# Nanobody substitutions at the surface of a bacterial SH3 domain-containing protein

The target is a bacterial SH3 domain-containing protein, or possibly one domain of it: MEARHYLVIQDHTSEFPEPITFEKGVPLTVGEKYEGPEGWENWIFCETPGQKGGWVPAQIIENITDNTARAREDYTARELNVQKGEQLIGTRTLNGWVWCQKSGSSESGWVPLENLQVNPAGENGSCDIK

The starting nanobody is: ELQLVESGGGLVQAGGSLTVSCAASGFTISPPAMGWSRQAPGKERELVAAINKGGSYKYADTVKGRFTISRDNAKNTLYLQMNSLKPEDTAMYYCAASIKPFGGFRLENYDYWGQGTQVTVSG

Modelled complex:
Amino acid sequence: MEARHYLVIQDHTSEFPEPITFEKGVPLTVGEKYEGPEGWENWIFCETPGQKGGWVPAQIIENITDNTARAREDYTARELNVQKGEQLIGTRTLNGWVWCQKSGSSESGWVPLENLQVNPAGENGSCDIK
Amino acid sequence: ELQLVESGGGLVQAGGSLTVSCAASGFTISPPAMGWSRQAPGKERELVAAINKGGSYKYADTVKGRFTISRDNAKNTLYLQMNSLKPEDTAMYYCAASIKPFGGFRLENYDYWGQGTQVTVSG
Repeated sequence: MEARHYLVIQDHTSEFPEPITFEKGVPLTVGEKYEGPEGWENWIFCETPGQKGGWVPAQIIENITDNTARAREDYTARELNVQKGEQLIGTRTLNGWVWCQKSGSSESGWVPLENLQVNPAGENGSCDIK
Repeated sequence: ELQLVESGGGLVQAGGSLTVSCAASGFTISPPAMGWSRQAPGKERELVAAINKGGSYKYADTVKGRFTISRDNAKNTLYLQMNSLKPEDTAMYYCAASIKPFGGFRLENYDYWGQGTQVTVSG
């Protein structure tokens, strides 16, 4: 199932301005791979001219050499500001983050999965991803 | 073993300046995010500044324009330059590091903490 309804169970506020953003095919400089103890291992630090560098899911880049890559798709690290009790529609999960849109709004961005709960109201007679 | 060790605290007169620093050791890569928090007597700990590996930063409104956070990724060292200090800045200052690639301006996002360095502003 492509879309899921979520309830925000903990506030999330975007923490850093200037999220790295690029279009498919853009060349990237690749730095350190992130390897953390909690399964955050599919992030790579990337840079592109004119922006502050940022962590990018490894799944969305194509490595060319040891330190160069190309974007497989459009990507932004923009996060969505949410408060406990809000309802969201999530359409993609990458590395513990969900790309969400606020219900009734065009506002969208990444929210940590741990701040979300699958909306229980959708379970009683709907075909949730089953 | 991951460690954060603060230094540079002390007593300073109101209007003065002080730089505190934090040496990070035991990390195999630079921490994705680092920050400074403070706790004054009788108050809750608050995050006052944070900076990520790419150099993007954020400040609490109470210190904006007076404090400057920076980091030296090669030395794994975090700095906080504090200018125009006020008695209300008196607190224990703690260095923090996140192991998550998207570190937040929230205390809960920081997994490692130092023991703190005392800053006392007399006026």

The site combines strands and loops. The target's strands supply E32, K33 and the aromatic residues Y34, W43, F45, W55 and W97, while its loops supply S14 through E18, K52, G53 and E79.

All structures and binding effects here come from a computer model's assessment of the interface, not from measurement. Numbering is sequential along each chain and follows no antibody scheme. Target residues are labelled as such, and all others belong to the nanobody. Each trial modifies the incumbent, meaning the best design so far, and is compared with it.

## CDR2 and the flanks of CDR3

Trial 1 makes the substitution A50Y in CDR2, and predicted affinity decreases. A methyl group gives way to a large aromatic side chain, but neither this variant nor the start can be placed reliably on the target, so contacts cannot explain the loss. The start remains the incumbent.

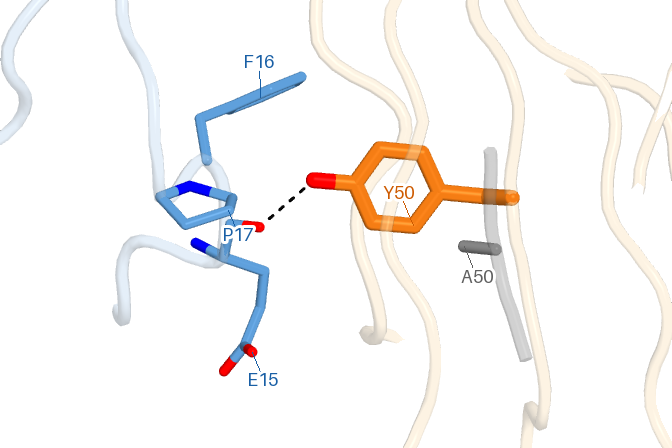
A50Y near target E15, F16 and P17, with the old side chain in gray, the new one in orange and target residues in blue. Dashes in these pictures mark polar contacts in a single prediction; some don't hold up in repeat predictions, and the text doesn't count them.

Trial 2 combines I99L and F105T in CDR3, and the modelled interaction gets much stronger. The nanobody now has a well-defined position. L99 makes a backbone hydrogen bond to target Y34, while T105 hydrogen-bonds to target E15 through both backbone and side chain and rests against target E15 and F16. Threonine is compact and has a hydroxyl that phenylalanine lacks, which plausibly suits this acidic loop, although the trial does not separate the two substitutions. Both are carried forward.

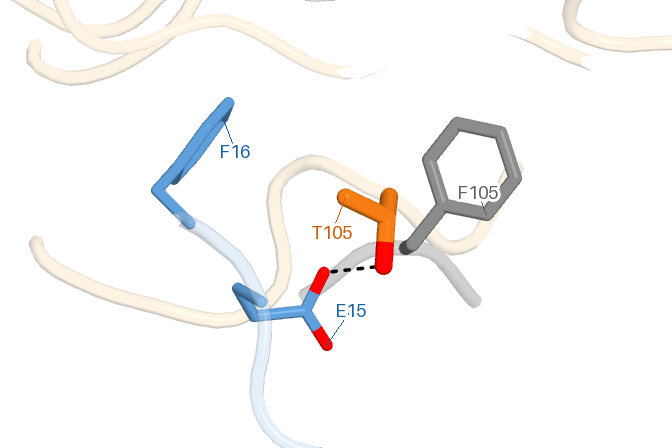
F105T beside target E15 and F16.

## Around target E15, F16 and P17

Trial 3 introduces A33L in CDR1 with G103Y and G104H in CDR3, and the modelled interface deteriorates sharply. In the incumbent, A33 lies against target F16, both glycines graze target E15, and G104 also brushes target F16. The variant has no dependable placement. All three substitutions add bulk near one loop, so crowding is a reasonable guess, as is the loss of backbone shapes that glycine permits.

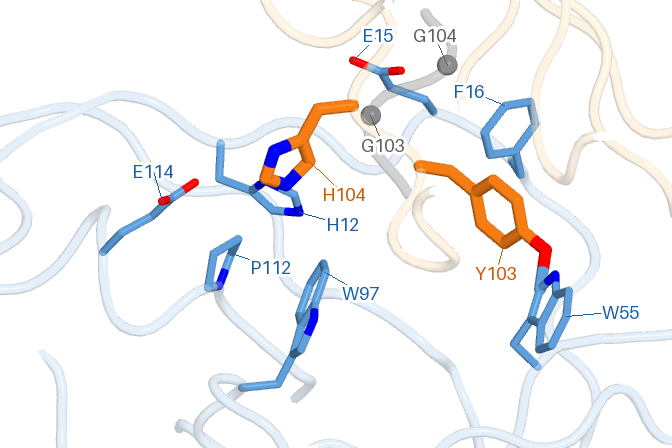
G103Y and G104H, with target residues including E15, F16, W55 and W97.

Trial 4 pairs G54R in CDR2 with L99N, and predicted affinity decreases greatly. Nanobody G54 sits just within reach of target F45, K52 and G53, so arginine would bring bulk and positive charge close to a lysine. L99 bonds to target Y34 through its backbone, which asparagine could also do in principle. With the variant's position uncertain, neither substitution can be singled out.

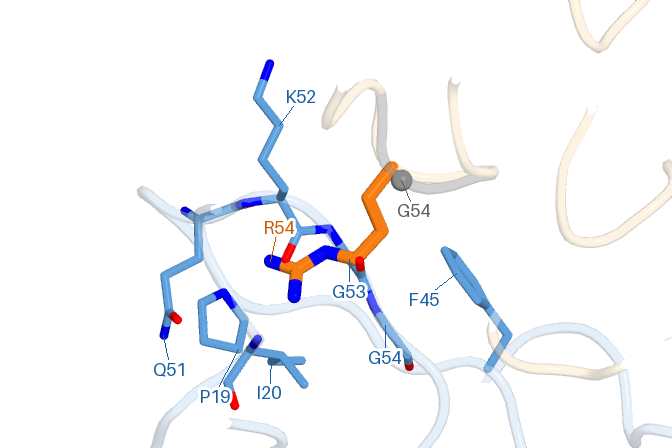
G54R overlaid on the incumbent's pose, near target F45, K52 and G53.

Trial 5, with A50Q and S56R in CDR2 plus T105D, is predicted to destabilize the complex severely. All three original residues contact target F16. S56 also lies against target P17 and hydrogen-bonds to its backbone, while T105 bonds to target E15. No trustworthy pose remains. Aspartate would face that glutamate with a like charge in place of a hydroxyl donor, though the two enlarged side chains could matter as much.

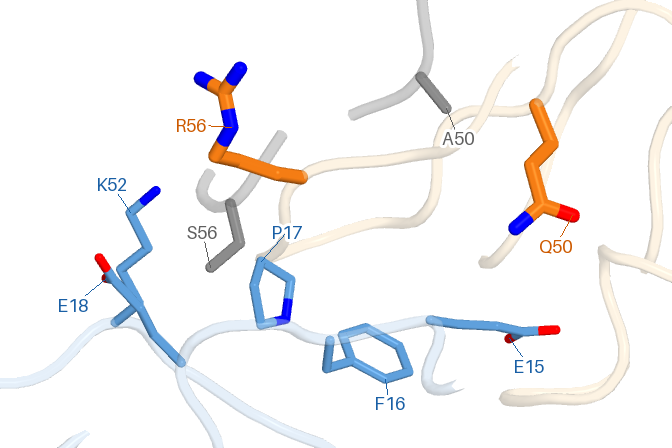
S56R and A50Q with target E15, F16, P17, E18 and K52.

In trial 6, A33M and A50G accompany R106Y in CDR3, and the modelled interaction gets far weaker. Of the two alanines touching target F16, one grows and the other loses its methyl group. R106 only skims target E15, but tyrosine removes a potentially helpful positive charge there. Any of these could contribute, and the model settles on no clear arrangement.

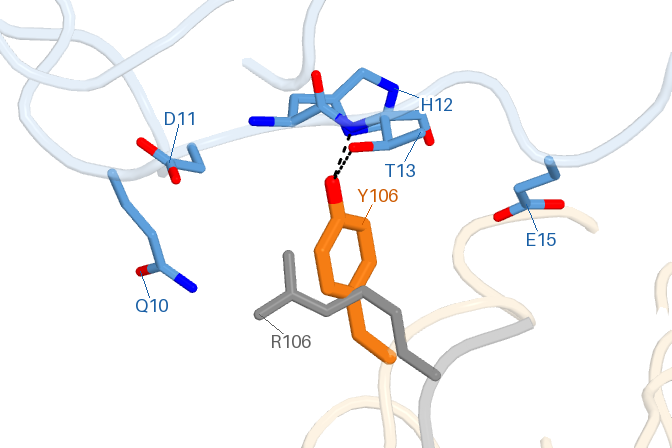
R106Y near target Q10, D11, H12, T13 and E15.

## CDR1, the target's strands and neighbouring contacts

Trial 7 makes S30P and A33F in CDR1, and the result is a large decrease in predicted affinity. The incumbent's S30 forms a backbone hydrogen bond to target E32, and A33 meets target F16. Proline restricts the backbone and removes its amide hydrogen, while phenylalanine may not fit where alanine does. Both ideas are inferences, since the variant's contacts are unresolved.

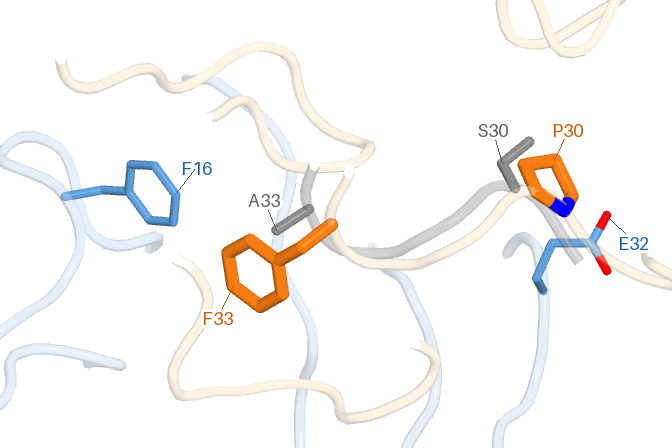
S30P and A33F with target F16 and E32.

Trial 8 combines S30H with N52Q in CDR2, and the modelled interface deteriorates badly. Neither the S30 bond to target E32 nor the packing of N52 against target F16 can be followed into the poorly located variant. Glutamine keeps the amide but extends it by one carbon, which might disturb a close fit. The histidine could equally be responsible.

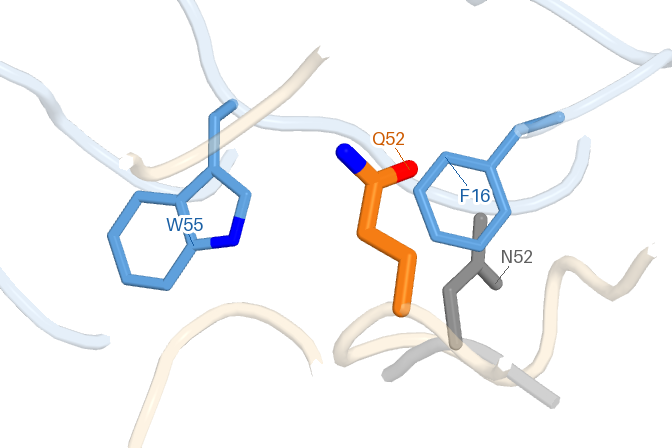
N52Q beside target F16 and W55.

Trial 9 brings S30I together with L99V and P101F in CDR3, and predicted affinity decreases steeply. In the incumbent, P101 nestles against target Y34, W40 and W55, while S30 and L99 supply backbone hydrogen bonds. The variant does not dock convincingly. Proline packs well on aromatic faces and constrains its own loop, roles that phenylalanine may not fill, and the two β-branched replacements could also shift the backbone.

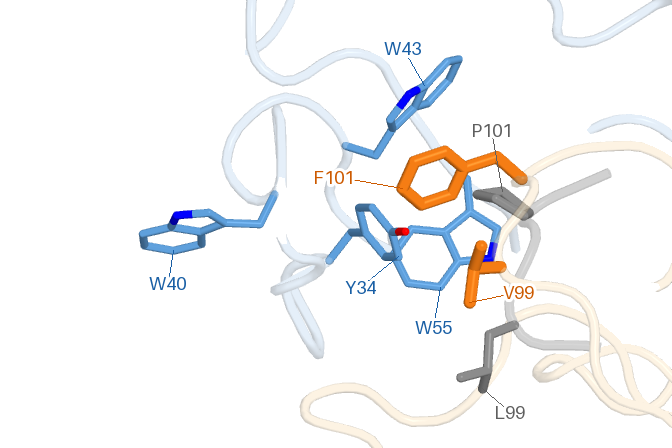
P101F and L99V with target Y34, W40, W43 and W55.

Trial 10, comprising I29T in CDR1 with A50L and G54Y, is predicted to destabilize the complex greatly. Threonine reduces the hydrophobic surface that I29 presents to target Y34. The other substitutions add bulk where A50 meets target F16 and nanobody G54 approaches target F45, K52 and G53. Lost packing and crowding are both plausible, but there is no firm pose to distinguish them.

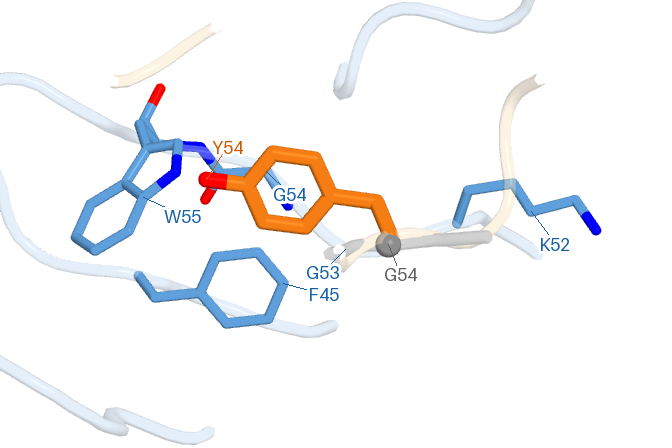
G54Y superimposed on the incumbent's pose, with target F45, K52, G53 and W55.

Trial 11 makes K58R in CDR2 and K100F in CDR3, and the modelled interaction gets much weaker. Both lysines have only glancing contacts, K58 with target E15 and F16, and K100 with target Y34. Those contacts do not explain so large a loss, or why the variant's placement becomes uncertain.

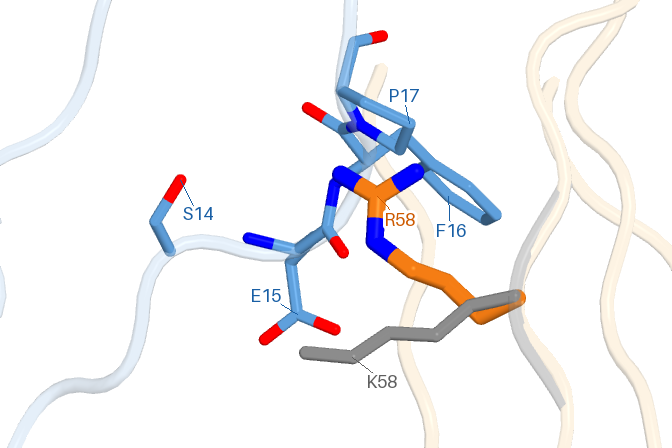
K58R laid onto the incumbent's pose, beside target S14, E15, F16 and P17.

With K53L in CDR2, K100V and P101W in trial 12, the modelled interface deteriorates severely. The incumbent's K53 forms a salt bridge with target E32 and lies against target F45 and W55. Leucine could offer packing but cannot pair with the acid. Tryptophan also demands far more room than P101, and valine removes another positive charge. No reliable structure shows which change dominates.

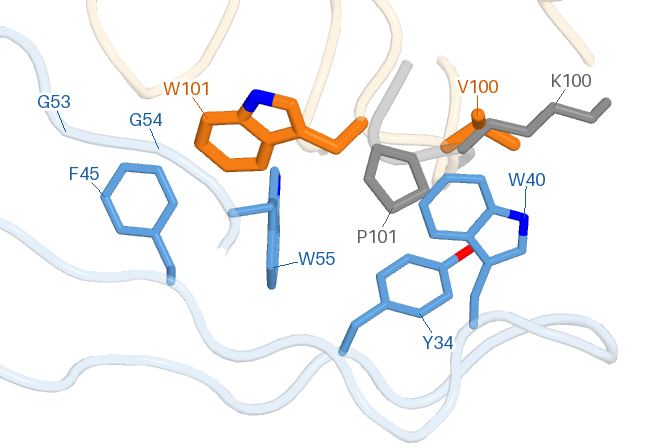
P101W and K100V overlaid on the incumbent's pose, near target Y34, W40, F45 and W55.

Trial 13 pairs Y57F in CDR2 with P101G, and predicted affinity decreases by a wide margin. Y57, which lightly touches target F16 and P17, loses only its hydroxyl. Glycine removes the ring that meets target Y34, W40 and W55 and probably loosens CDR3. That makes P101G a natural suspect, but it is not tested alone and the variant's pose is unresolved. The trial 2 design remains the incumbent.

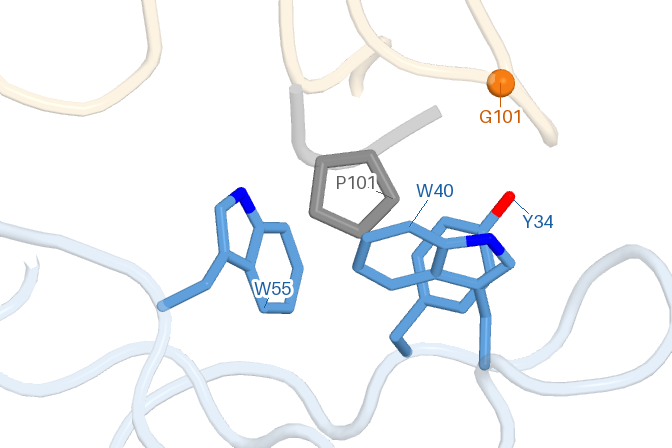
P101G superimposed on the incumbent's pose, with target Y34, W40 and W55.

## The CDR3 tip and the CDR2 edge

Trial 14 makes the single substitution F102R in CDR3, and predicted affinity increases. F102 contacts target W40, W97 and P112. Arginine instead lies against target W43, A77, W97 and W110, hydrogen-bonds to target Y75 and the backbone of target A77, and forms a salt bridge with target E79. Its long chain and polar tip seem to suit this mixed aromatic and acidic patch.

The gain comes despite losses elsewhere: I29 stops packing against target Y34, L99 loses its backbone bond to that tyrosine, and P101 no longer rests on target W40. F102R joins the incumbent.

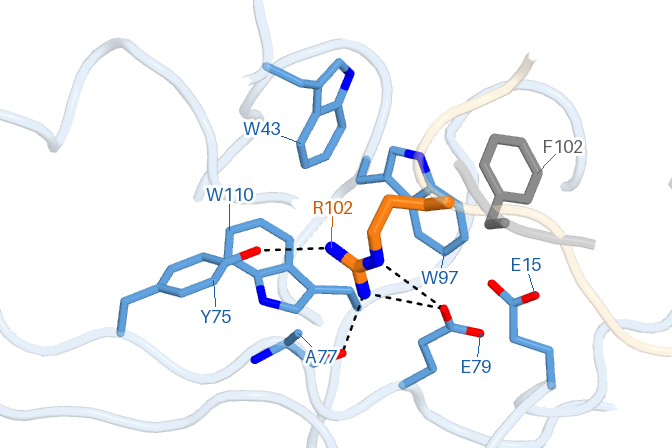
F102R among target W43, Y75, A77, E79, W97 and W110.

Trial 15 combines A50W and G103H, and the modelled interaction gets far weaker. A50 sits against target F16, and G103 now lies at the fringe of target E15, F16 and E79. The variant cannot be positioned with confidence. Large rings may overfill either space, consistent with the other bulky replacements at these positions.

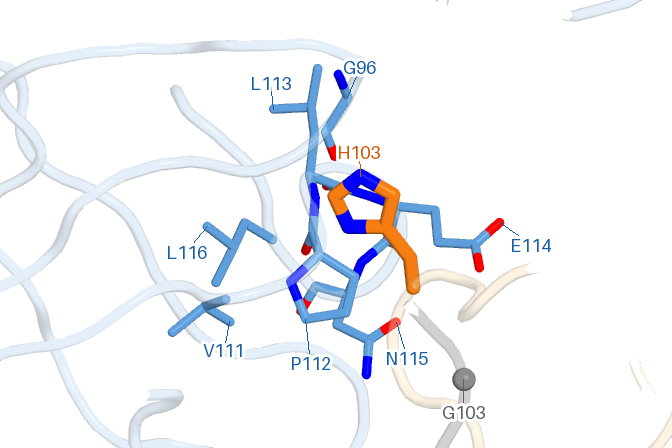
G103H laid onto the incumbent's pose, with target residues including G96, P112, L113 and E114.

Trial 16 makes L99I, R102Q and N109D in CDR3, and the modelled interface improves. Position 99 returns to isoleucine and still only brushes target Y34. Q102 keeps the packing against target W43 and W97 but gives up arginine's other packing, its hydrogen bonds and its salt bridge. N109 has no persistent target contact, whereas D109 sits near the like charge of target E15. Elsewhere, T105 regains a backbone bond to target E15, and S56 loses a hydrogen bond to target E18.

Much of this looks unfavorable, so the contacts do not readily explain the gain, and no single substitution earns the credit. All three are carried forward.

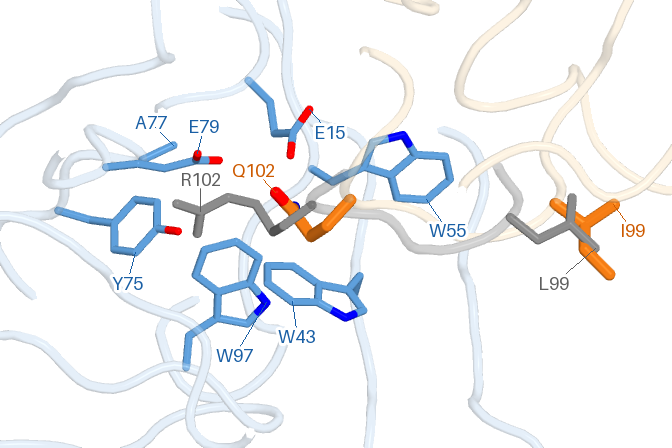
R102Q and L99I with target residues including W43, Y75, E79 and W97.

Trial 17, S56G in CDR2, is predicted to destabilize the complex. Serine fits against target F16 and P17 and hydrogen-bonds to the latter's backbone, whereas glycine merely grazes target F16 and K52. Because this substitution stands alone, it gives more direct support for a small polar side chain here, probably for both packing and hydrogen bonding. The incumbent keeps S56.

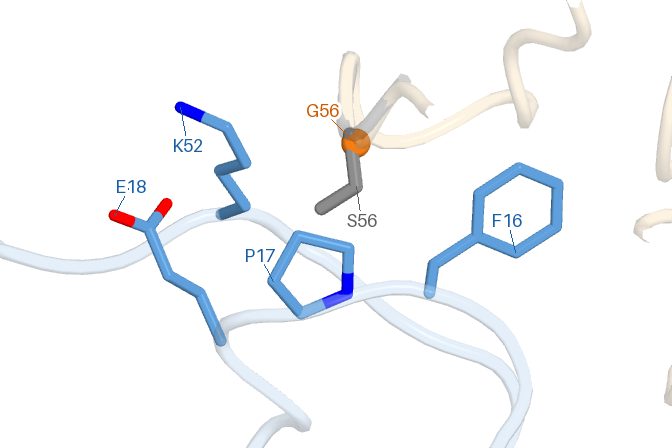
S56G near target F16, P17, E18 and K52.

## The interface as a whole

The best design overall comes from trial 16: ELQLVESGGGLVQAGGSLTVSCAASGFTISPPAMGWSRQAPGKERELVAAINKGGSYKYADTVKGRFTISRDNAKNTLYLQMNSLKPEDTAMYYCAASIKPQGGTRLEDYDYWGQGTQVTVSG

It differs from the start by F102Q, F105T and N109D, with much higher predicted affinity and a confidently modelled interface.

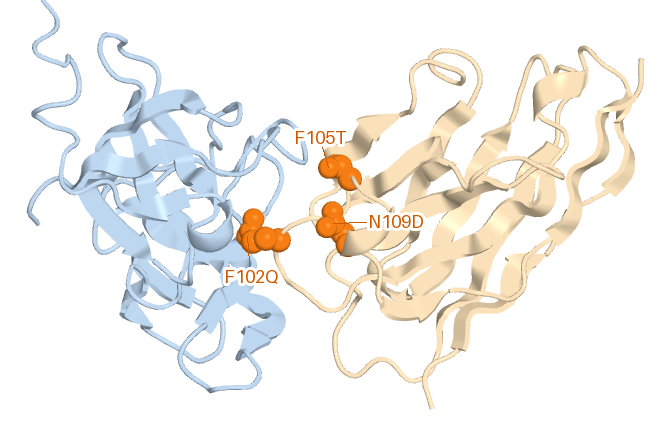
The whole final complex, with the target in pale blue, the nanobody in pale orange and side chains that differ from the start as orange spheres.

The predictions favor compact side chains around target F16, supplied by A33, A50, N52, S56 and T105. Hydrogen-bonding groups complete that fit: S56 reaches the backbone of target P17, K58 the backbone of target S14, and T105 engages target E15.

Along the strands, they favor hydrophobic packing with polar partners for target E32. I29, P32 and P101 cover target W55, and P101 also meets target Y34 and W43. S30 hydrogen-bonds to target E32, while K53 pairs with its charge and lies against target F45 and W55. At position 102, the better designs carry a long polar side chain, arginine or glutamine, against target W43 and W97, and the salt bridge to target E79 appears dispensable. Position 99 accommodates leucine or isoleucine.

The predictions argue against stripping S56 to glycine. More tentatively, because the evidence comes mostly from combined substitutions, they disfavor bulk at positions 33, 50, 54, 103 and 104, an acid at 105, and the replacement of S30, K53 or P101.